Researcher: A phenylalanine stands out on one helix of our target, the chemotaxis response regulator protein-glutamate methylesterase from Flavobacterium, possibly a single domain of it. The binder is a 63-residue minibinder.

Target sequence: MSKSILLVDDDHIANFVNSKMILKNGICDSVASKICGREALSYLYDDNNVPSLIILDVNMPQMTGFDFLDQYYSYGFNKNKTSIMMLSSSFLDQDKTTAKKYDKVVQFLTKPLNEKTLQEIATLINLVS

Starting binder: SPEDRVSADNLAFLVDLYEADPAILKELSPVMRRKVRRAAEFKRRNPGLPREAYMAALERLAQ

Modelled complex:
């Protein structure tokens, strides 16, 4: 199976930079990016769109990362093999506690992505693929 | 516009990407191209600048 990552972040430049860094480092075969949770859910409705890993921003306008997770589970996408990493500029202890409710959320990363976090992504996608 | 907003951290990453592959500029808006070019020029003109001072300059150039 090819390895694919879905980036979900309202920051257009972050999606561009992270996609380029991920592909340049040979971490996966393809990257898709969506600028909001609603577009990400629409993308996931297609049965052919089953990413290996979703990298999900916590702080998005309108639909937060946690709002997205509630919908993701409600639609049954959590039954797929996809794993989820959450990103934040700063995680509150409450955010980490809240994330434990979602068994598909396997890791938390602090923004921005760098060489260390790229190695963590590479390790995880090889583990979950 | 949202595609023209950039953090200092992401601007620094864009400069690194640009130095490795200048063609990435054609994938950016004209506003973002100017920001990346100006940041890259600043970096080139200030070799050895401490990281904190470089990032402070990028915060201004990201505007």
């Amino acid at each position: 199976m090819s390895k694919s990552i879905l980036l979900v972040d309202d920051d257009h430049i972050a999606n561009f930079v992270n996609s380029k860094m991920i592909l340049k480092n040979g971490i996966c075969d393809s990257v898709a990016s969506k600028i909001c949770g609603r577009e990400a859910l629409s993308y996931l409705y297609d049965d052919n769109n089953v990413p290996s890993l979703i990298i999900l921003d916590v702080n998005m306008p309108q639909m937060t990362g946690f709002d997205f997770l509630d919908q993701y589970y409600s639609y049954g996408f959590n039954k797929n093999k996809t794993s989820i990493m959450m990103l934040s500029s700063s995680f509150l202890d409450q955010d980490k506690t809240t994330a434990k409710k979602y068994d598909k959320v396997v890791q938390f990363l602090t923004k921005p992505l760098n060489e260390k976090t790229l190695q963590e992504i590479a390790t995880l996608i090889n583990l979950v693929s | 516009s949202p595609e023209d907003r950039v953090s200092a951290d992401n601007l620094a990453f864009l400069v690194d990407l640009y130095e490795a592959d200048p063609a990435i500029l054609k994938e950016l808006s004209p506003v973002m191209r100017r920001k990346v070019r100006r940041a890259a020029e600043f970096k080139r003109r200030n070799p050895g600048l401490p990281r904190e001072a470089y990032m402070a300059a990028l915060e201004r150039l990201a505007q």

What surrounds that phenylalanine?

Modeller: Target Phe16 lies in a helical stretch with His12, Ile13, Ala14, Val17, Lys20, Met21 and Lys24. Target loops add Asp11, Pro112 and Leu113. All structures and binding outcomes here are computed predictions, not measurements. Substitutions are always in the binder, and each design is built on and compared with the incumbent, the best so far.

Researcher: Take p.Glu3Trp/p.Arg5Gln, in the binder's opening loop. Glu3 rests against target His12, and Arg5 grazes target Asp11 and Ile13.

Modeller: The pair is predicted to be tolerated, with no real gain, so the starting binder stays. Trp3 still meets target His12, while binder Leu17 gains target Met21 and binder Leu14 and Met32 lose target Ile13. These shifts may cancel out.

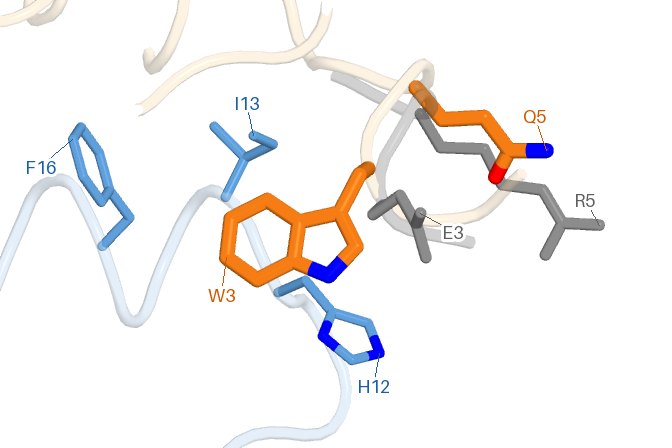
The p.Glu3Trp/p.Arg5Gln sites, with old side chains gray, new ones orange, and target His12, Ile13 and Phe16 blue. Each close-up shows one of several predicted models, with close polar atoms joined by dashes; a bond that most other predictions lack is treated as absent in the text.

Researcher: What about p.Phe13Asn/p.Arg33Gly? Phe13, in binder helix 1, covers target Val17, Met21, Pro112 and Leu113. Arg33, in helix 3, has no lasting target contact.

Modeller: Predicted binding is much stronger, and this becomes the incumbent. Asn13 keeps target Val17 and Met21 and hydrogen-bonds to the backbone of target Leu113. Binder Leu17 gains target Met21, though binder Val6 and Leu14 leave target Ile13. A small amide that satisfies a backbone group may fit better than a ring, but Gly33, despite staying off the target, could contribute too.

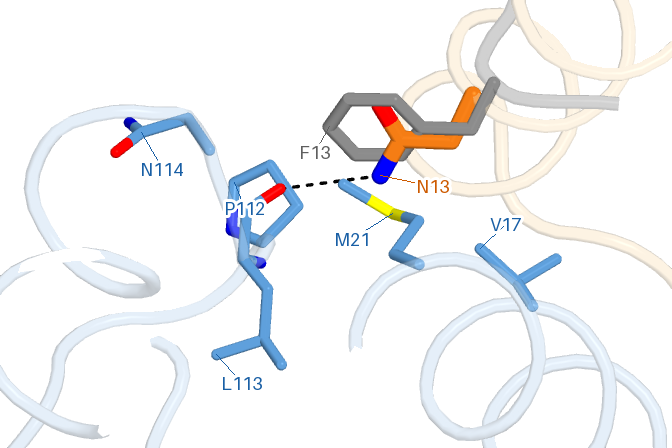
The p.Phe13Asn site with target Val17, Met21, Pro112, Leu113 and Asn114.

Researcher: And p.Ala20Asp/p.Val36Ile? Ala20, in helix 1, just brushes target Lys24, and Val36, in helix 3, stays off the target.

Modeller: This scores above the incumbent and replaces it. Asp20 also only brushes target Lys24, Ile36 stays clear, and binder Glu3 packs against target His12. Attraction between carboxylate and lysine is plausible, as is better packing within the binder, but the contacts don't decide it.

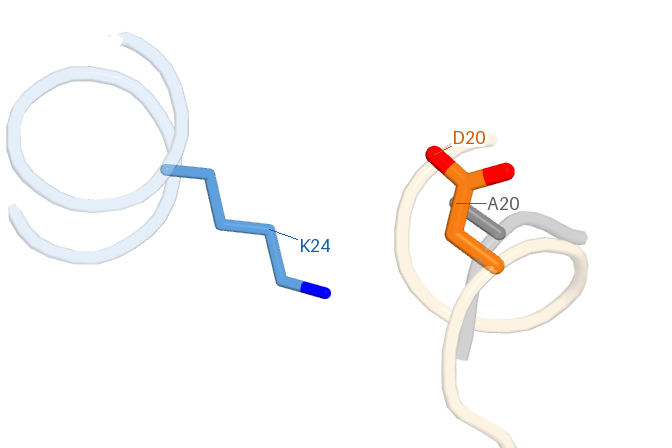
The p.Ala20Asp site with target Lys24.

Researcher: How does p.Asn10Val/p.Leu14Ile fare? In helix 1, Asn10 touches target Ala14, and Leu14 lies on target Phe16 and Val17.

Modeller: It underperforms badly in silico. Val10 meets target Ile13 instead, Ile14 loses target Phe16, and binder Asn13 loses target Val17. Both new side chains branch close to the backbone, which may strain the helix and spoil its fit.

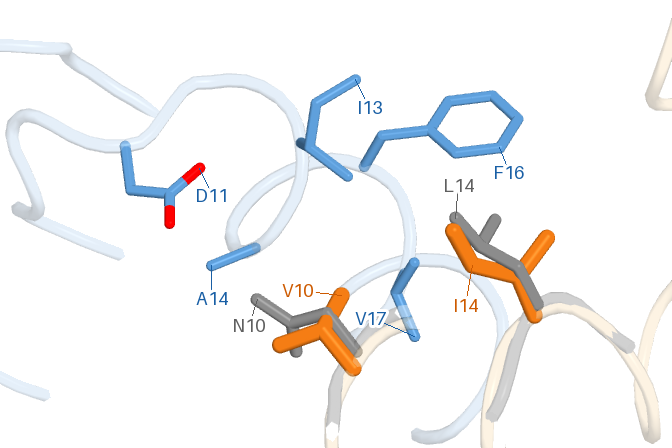
The p.Asn10Val/p.Leu14Ile sites with target Asp11, Ile13, Ala14, Phe16 and Val17.

Researcher: Consider p.Glu3Asp/p.Leu28Lys. Glu3 leans on target His12, and Leu28, in the loop after helix 2, on target Phe16.

Modeller: Predicted binding is far weaker. The shorter Asp3 only skims target His12 and Ile13. Lys28 still reaches target Phe16, but a flexible, charged chain probably covers the ring less well. Either could be responsible.

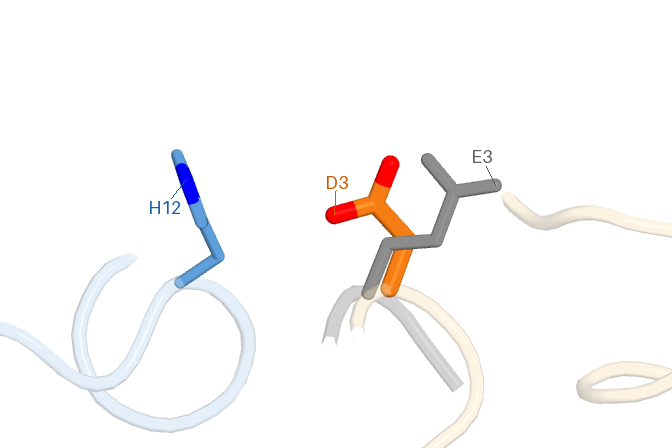
The p.Glu3Asp site with target His12.

Researcher: What of p.Asp9Trp/p.Leu17Asp, both in helix 1? Asp9 sits against target Pro112, and Leu17 spans target Val17, Lys20 and Met21.

Modeller: The pair is predicted to be severely damaging, and no reliable binding arrangement emerges. Burying a carboxylate against target Val17 and Met21 would be costly, and tryptophan might crowd the target loop, but those are conjectures.

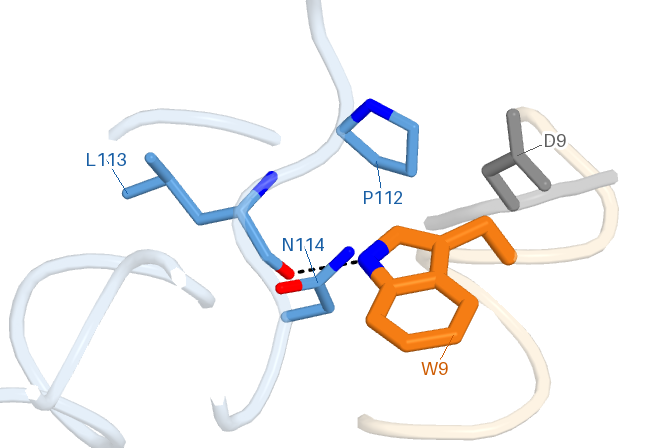
The p.Asp9Trp site with target Pro112, Leu113 and Asn114.

Researcher: Then p.Asn10His/p.Leu28Ala, where Asn10 contacts target Ala14 and Leu28 contacts target Phe16?

Modeller: It scores far below the incumbent. His10 keeps target Ala14 and adds Val17, while Ala28 no longer holds any target residue. Uncovering target Phe16 is a likely cost, though the histidine may also fit poorly.

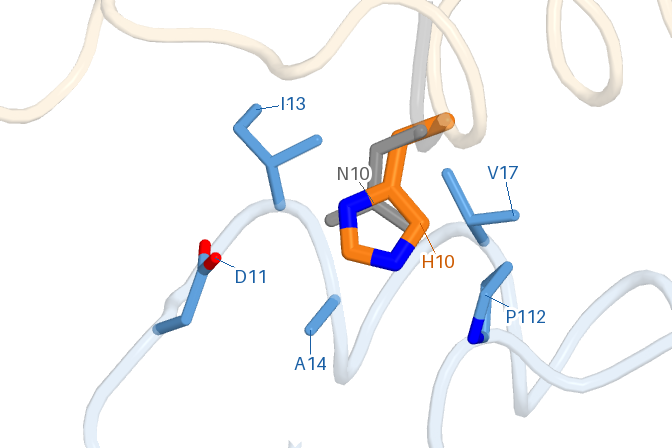
The p.Asn10His site with target Asp11, Ile13, Ala14, Val17 and Pro112.

Researcher: How about p.Asn13Asp/p.Leu17Phe? Asn13 bonds to the target Leu113 backbone, and both old residues touch target Val17 and Met21, with Leu17 also on Lys20.

Modeller: This underperforms in silico. Asp13 keeps its packing but not the hydrogen bond, and Phe17 loses target Val17, although binder Asn10 picks it up. Aspartate resembles asparagine in shape but lacks its donor group, which could explain the missing bond.

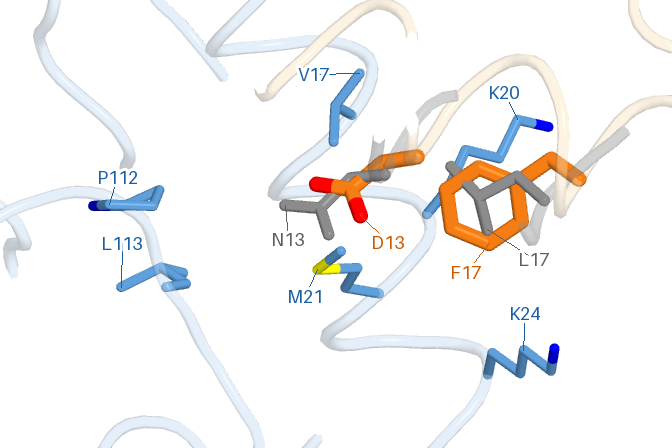
The p.Asn13Asp/p.Leu17Phe sites with target Val17, Lys20, Met21, Lys24, Pro112 and Leu113.

Researcher: And p.Asn13Arg/p.Leu14Glu? That replaces the partner of the target Leu113 backbone and a leucine lying on target Phe16 and Val17.

Modeller: Predicted binding is much weaker, and the binder cannot be placed with confidence. Arginine can donate hydrogen bonds but may be too long here, while glutamate would bring charge onto a hydrophobic surface.

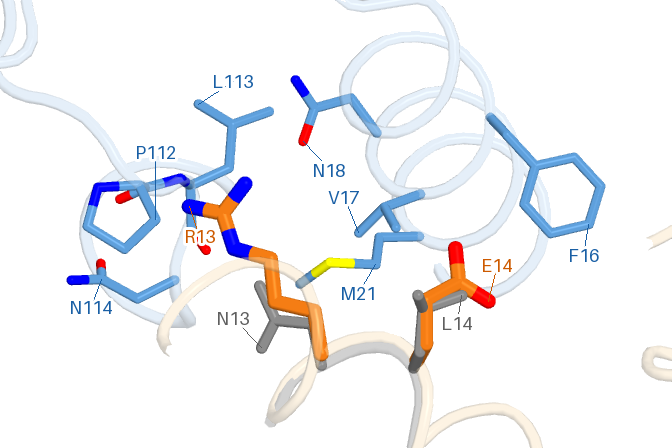
The p.Asn13Arg/p.Leu14Glu variant laid onto the incumbent's pose, with target Phe16, Val17, Met21 and Leu113 among the residues drawn.

Researcher: Take p.Asn13Glu/p.Glu27Ala. Asn13 has its bond to target Leu113, and Glu27, in helix 2, touches target Phe16 and forms a salt bridge with target Lys20.

Modeller: That is predicted to be strongly damaging. Glu13 still meets target Val17 and Met21, and Ala27 still meets Phe16, but the hydrogen bond and salt bridge vanish. Binder Leu17 also loses target Met21. Packing alone seems unable to replace those polar links.

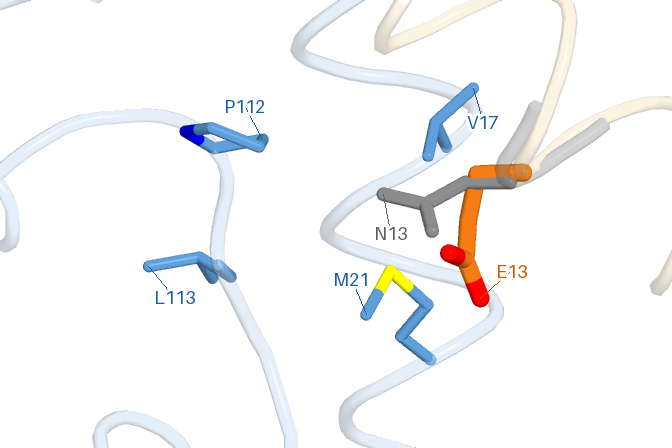
The p.Asn13Glu site with target Val17, Met21, Pro112 and Leu113.

Researcher: What happens with p.Asn10Lys/p.Leu17Met? Asn10 is against target Ala14, and Leu17 against target Val17, Lys20 and Met21.

Modeller: It scores well below the incumbent, with no dependable model of the complex. Methionine is usually a mild replacement for leucine, so the long, charged Lys10 is a suspect, but no contacts are available to check that.

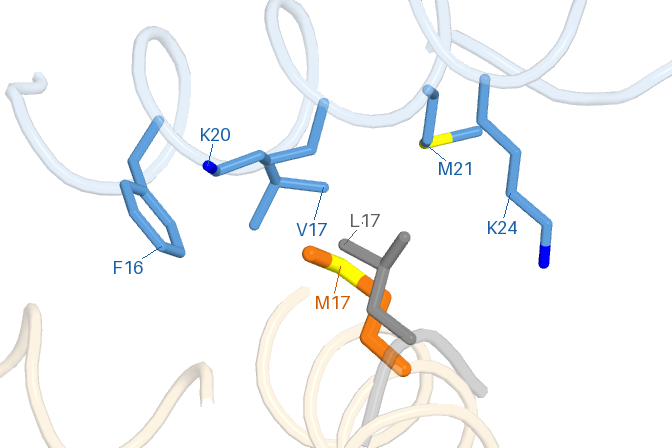
The p.Leu17Met site with target Phe16, Val17, Lys20, Met21 and Lys24.

Researcher: And p.Glu3Trp/p.Lys26Asp? Glu3 touches target His12, while Lys26, in helix 2, makes no persistent target contact.

Modeller: This outperforms the incumbent in silico and takes its place. Trp3 covers target His12 and Ile13, binder Pro2 joins it on His12, and binder Val6 returns to target Ile13. Asp26 stays off the target, though negative charge may suit the target's lysines. The broad indole could help, but it brought no gain alongside p.Arg5Gln, so its effect may depend on context, or Asp26 may matter more.

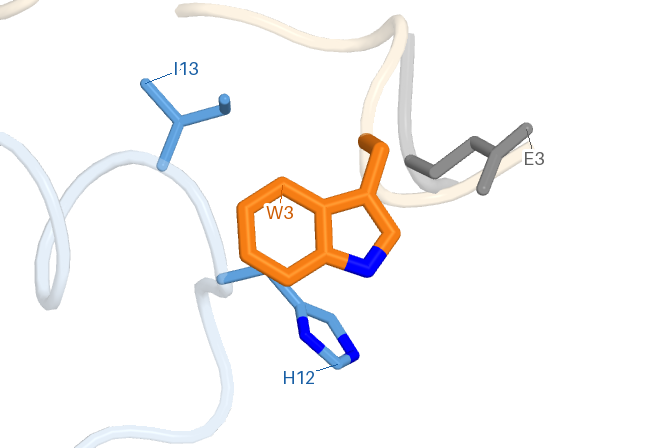
The p.Glu3Trp site with target His12 and Ile13.

Researcher: What about p.Val6Leu/p.Leu17Ala? Val6, in the opening loop, lies on target Ile13, and Leu17 on target Val17, Lys20 and Met21.

Modeller: The design underperforms heavily in silico. Leu6 keeps target Ile13, but Ala17 scarcely reaches target Val17. Binder Asn10 gains a hydrogen bond to target Asp11, yet binder Trp3, Asp9 and Asn13 lose target His12, Pro112 and Met21, respectively. The gap left at binder position 17 may let the helix shift.

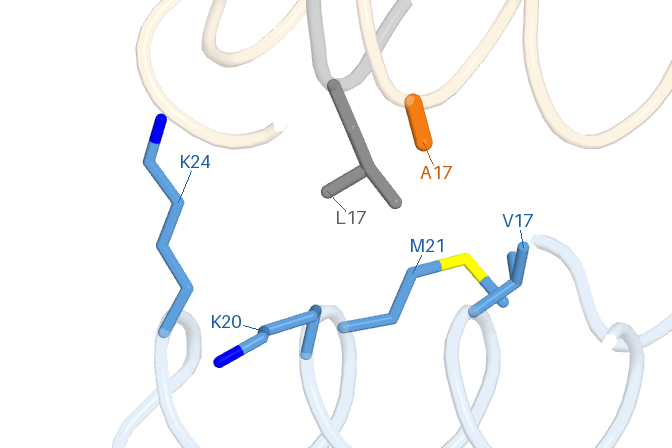
The p.Leu17Ala site with target Val17, Lys20, Met21 and Lys24.

Researcher: Consider p.Leu17Lys/p.Leu28Pro. The first leucine sits among target Val17, Lys20 and Met21, the second on target Phe16.

Modeller: Predicted binding is far weaker, and the binder's placement is uncertain. Lys17 would bring positive charge near target Lys20, and proline could distort the binder loop facing target Phe16.

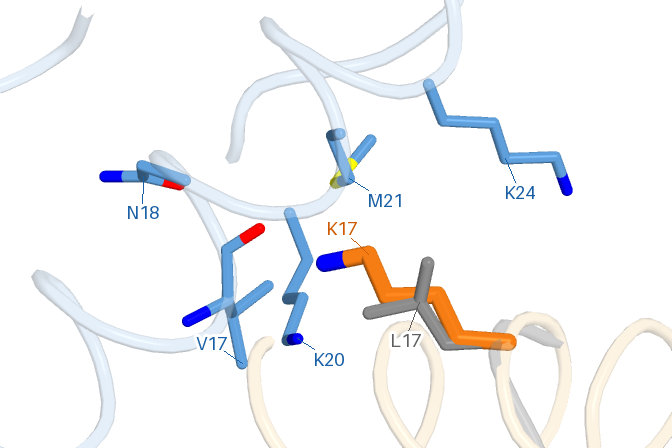
The p.Leu17Lys site, with the variant laid onto the incumbent's pose, beside target Val17, Asn18, Lys20, Met21 and Lys24.

Researcher: How does p.Asp9Ile/p.Leu28His do? Asp9 adjoins target Pro112, and Leu28 adjoins target Phe16.

Modeller: It is predicted to be very damaging, again without a trustworthy pose. Histidine may be too polar a partner for target Phe16, and losing Asp9 could unsettle the start of the binder helix. Their effects can't be separated.

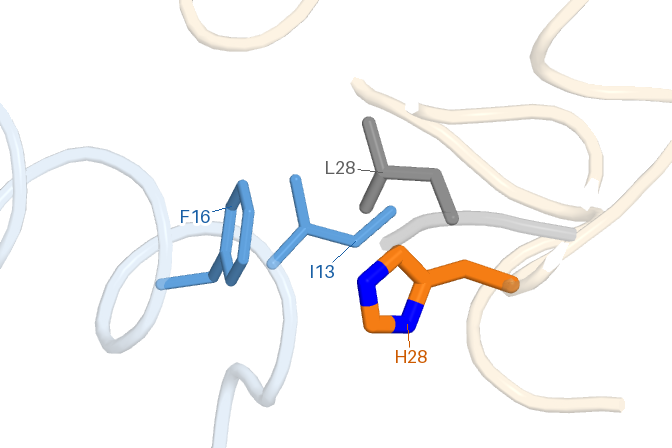
The p.Leu28His site with target Ile13 and Phe16.

Researcher: And p.Trp3Ser/p.Asn13Glu? Trp3 covers target His12 and Ile13, and Asn13 bonds to the target Leu113 backbone.

Modeller: That scores far below the incumbent. Ser3 trades the packing for a backbone hydrogen bond to target His12, and Glu13 again lacks the bond to target Leu113. Binder Pro2, Leu17 and Asp20 lose target His12, Met21 and Lys24, respectively, which suggests loosening at both ends of the interface.

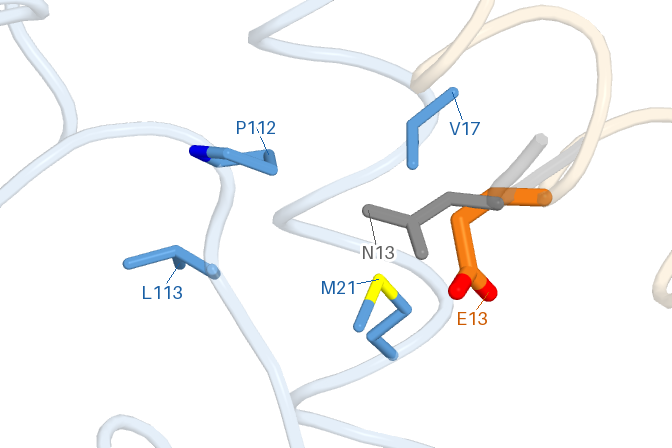
The p.Asn13Glu site with target Val17, Met21, Pro112 and Leu113.

Researcher: What of p.Arg5Trp/p.Leu28Ile? Arg5 grazes target Ile13, and Leu28 rests on target Phe16.

Modeller: Predicted binding is much weaker. Trp5 only skims target Asp11 and Ile13, Ile28 keeps target Phe16, and binder Val6 loses target Ile13. These modest changes don't explain so large a drop.

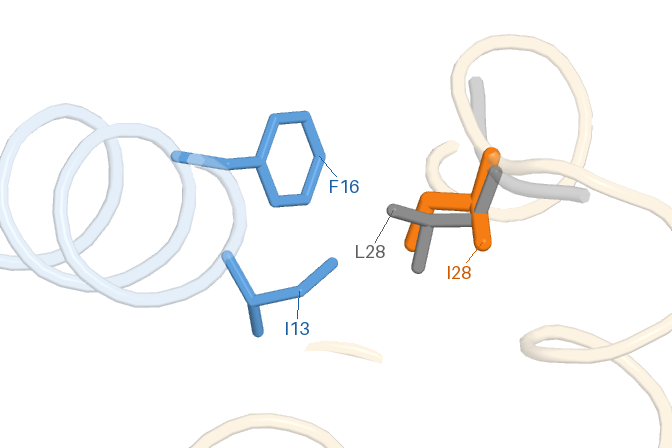
The p.Leu28Ile site with target Ile13 and Phe16.

Researcher: Which design comes out best overall?

Modeller: The one carrying p.Glu3Trp/p.Phe13Asn/p.Ala20Asp/p.Lys26Asp/p.Arg33Gly/p.Val36Ile. It scores far above the starting binder, and its interface is modelled with confidence, including a salt bridge from binder Asp20 to target Lys24.

Its sequence: SPWDRVSADNLANLVDLYEDDPAILDELSPVMGRKIRRAAEFKRRNPGLPREAYMAALERLAQ

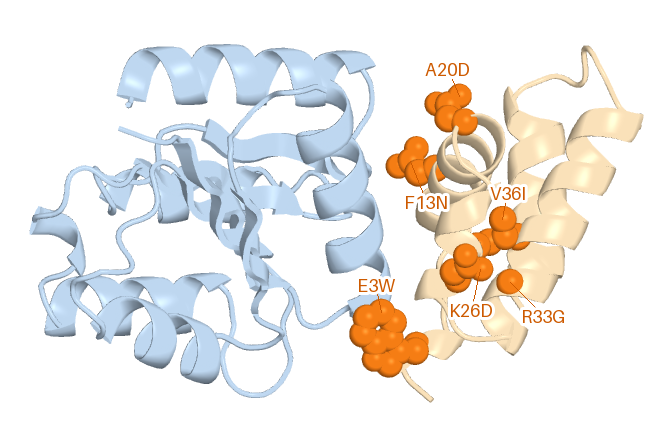
The whole final complex, with the target pale blue, the binder pale orange, and side chains that differ from the start as orange spheres.

Researcher: So what does this target want from a binder?

Modeller: The predictions favor hydrophobic cover along the target helix, with polar links at its edges. Binder Leu14, Leu17 and Leu28 cover target Phe16, Val17 and Met21 between them. Binder Pro2, Trp3, Val6 and Met32 cover target His12 and Ile13, and binder Asp9 lies against target Pro112. Binder position 13 does best with asparagine, a small amide that bonds to the target Leu113 backbone. Acids at binder positions 20 and 27 suit target Lys24 and Lys20.

The predictions disfavor charging, shrinking or reshaping those leucines, putting a charged residue at binder position 13, and removing the acid at 27. Every design that replaced binder Asp9 or Asn10 also fell far short. Because the substitutions came in pairs, these preferences rest on recurring patterns, and no single residue's share is established.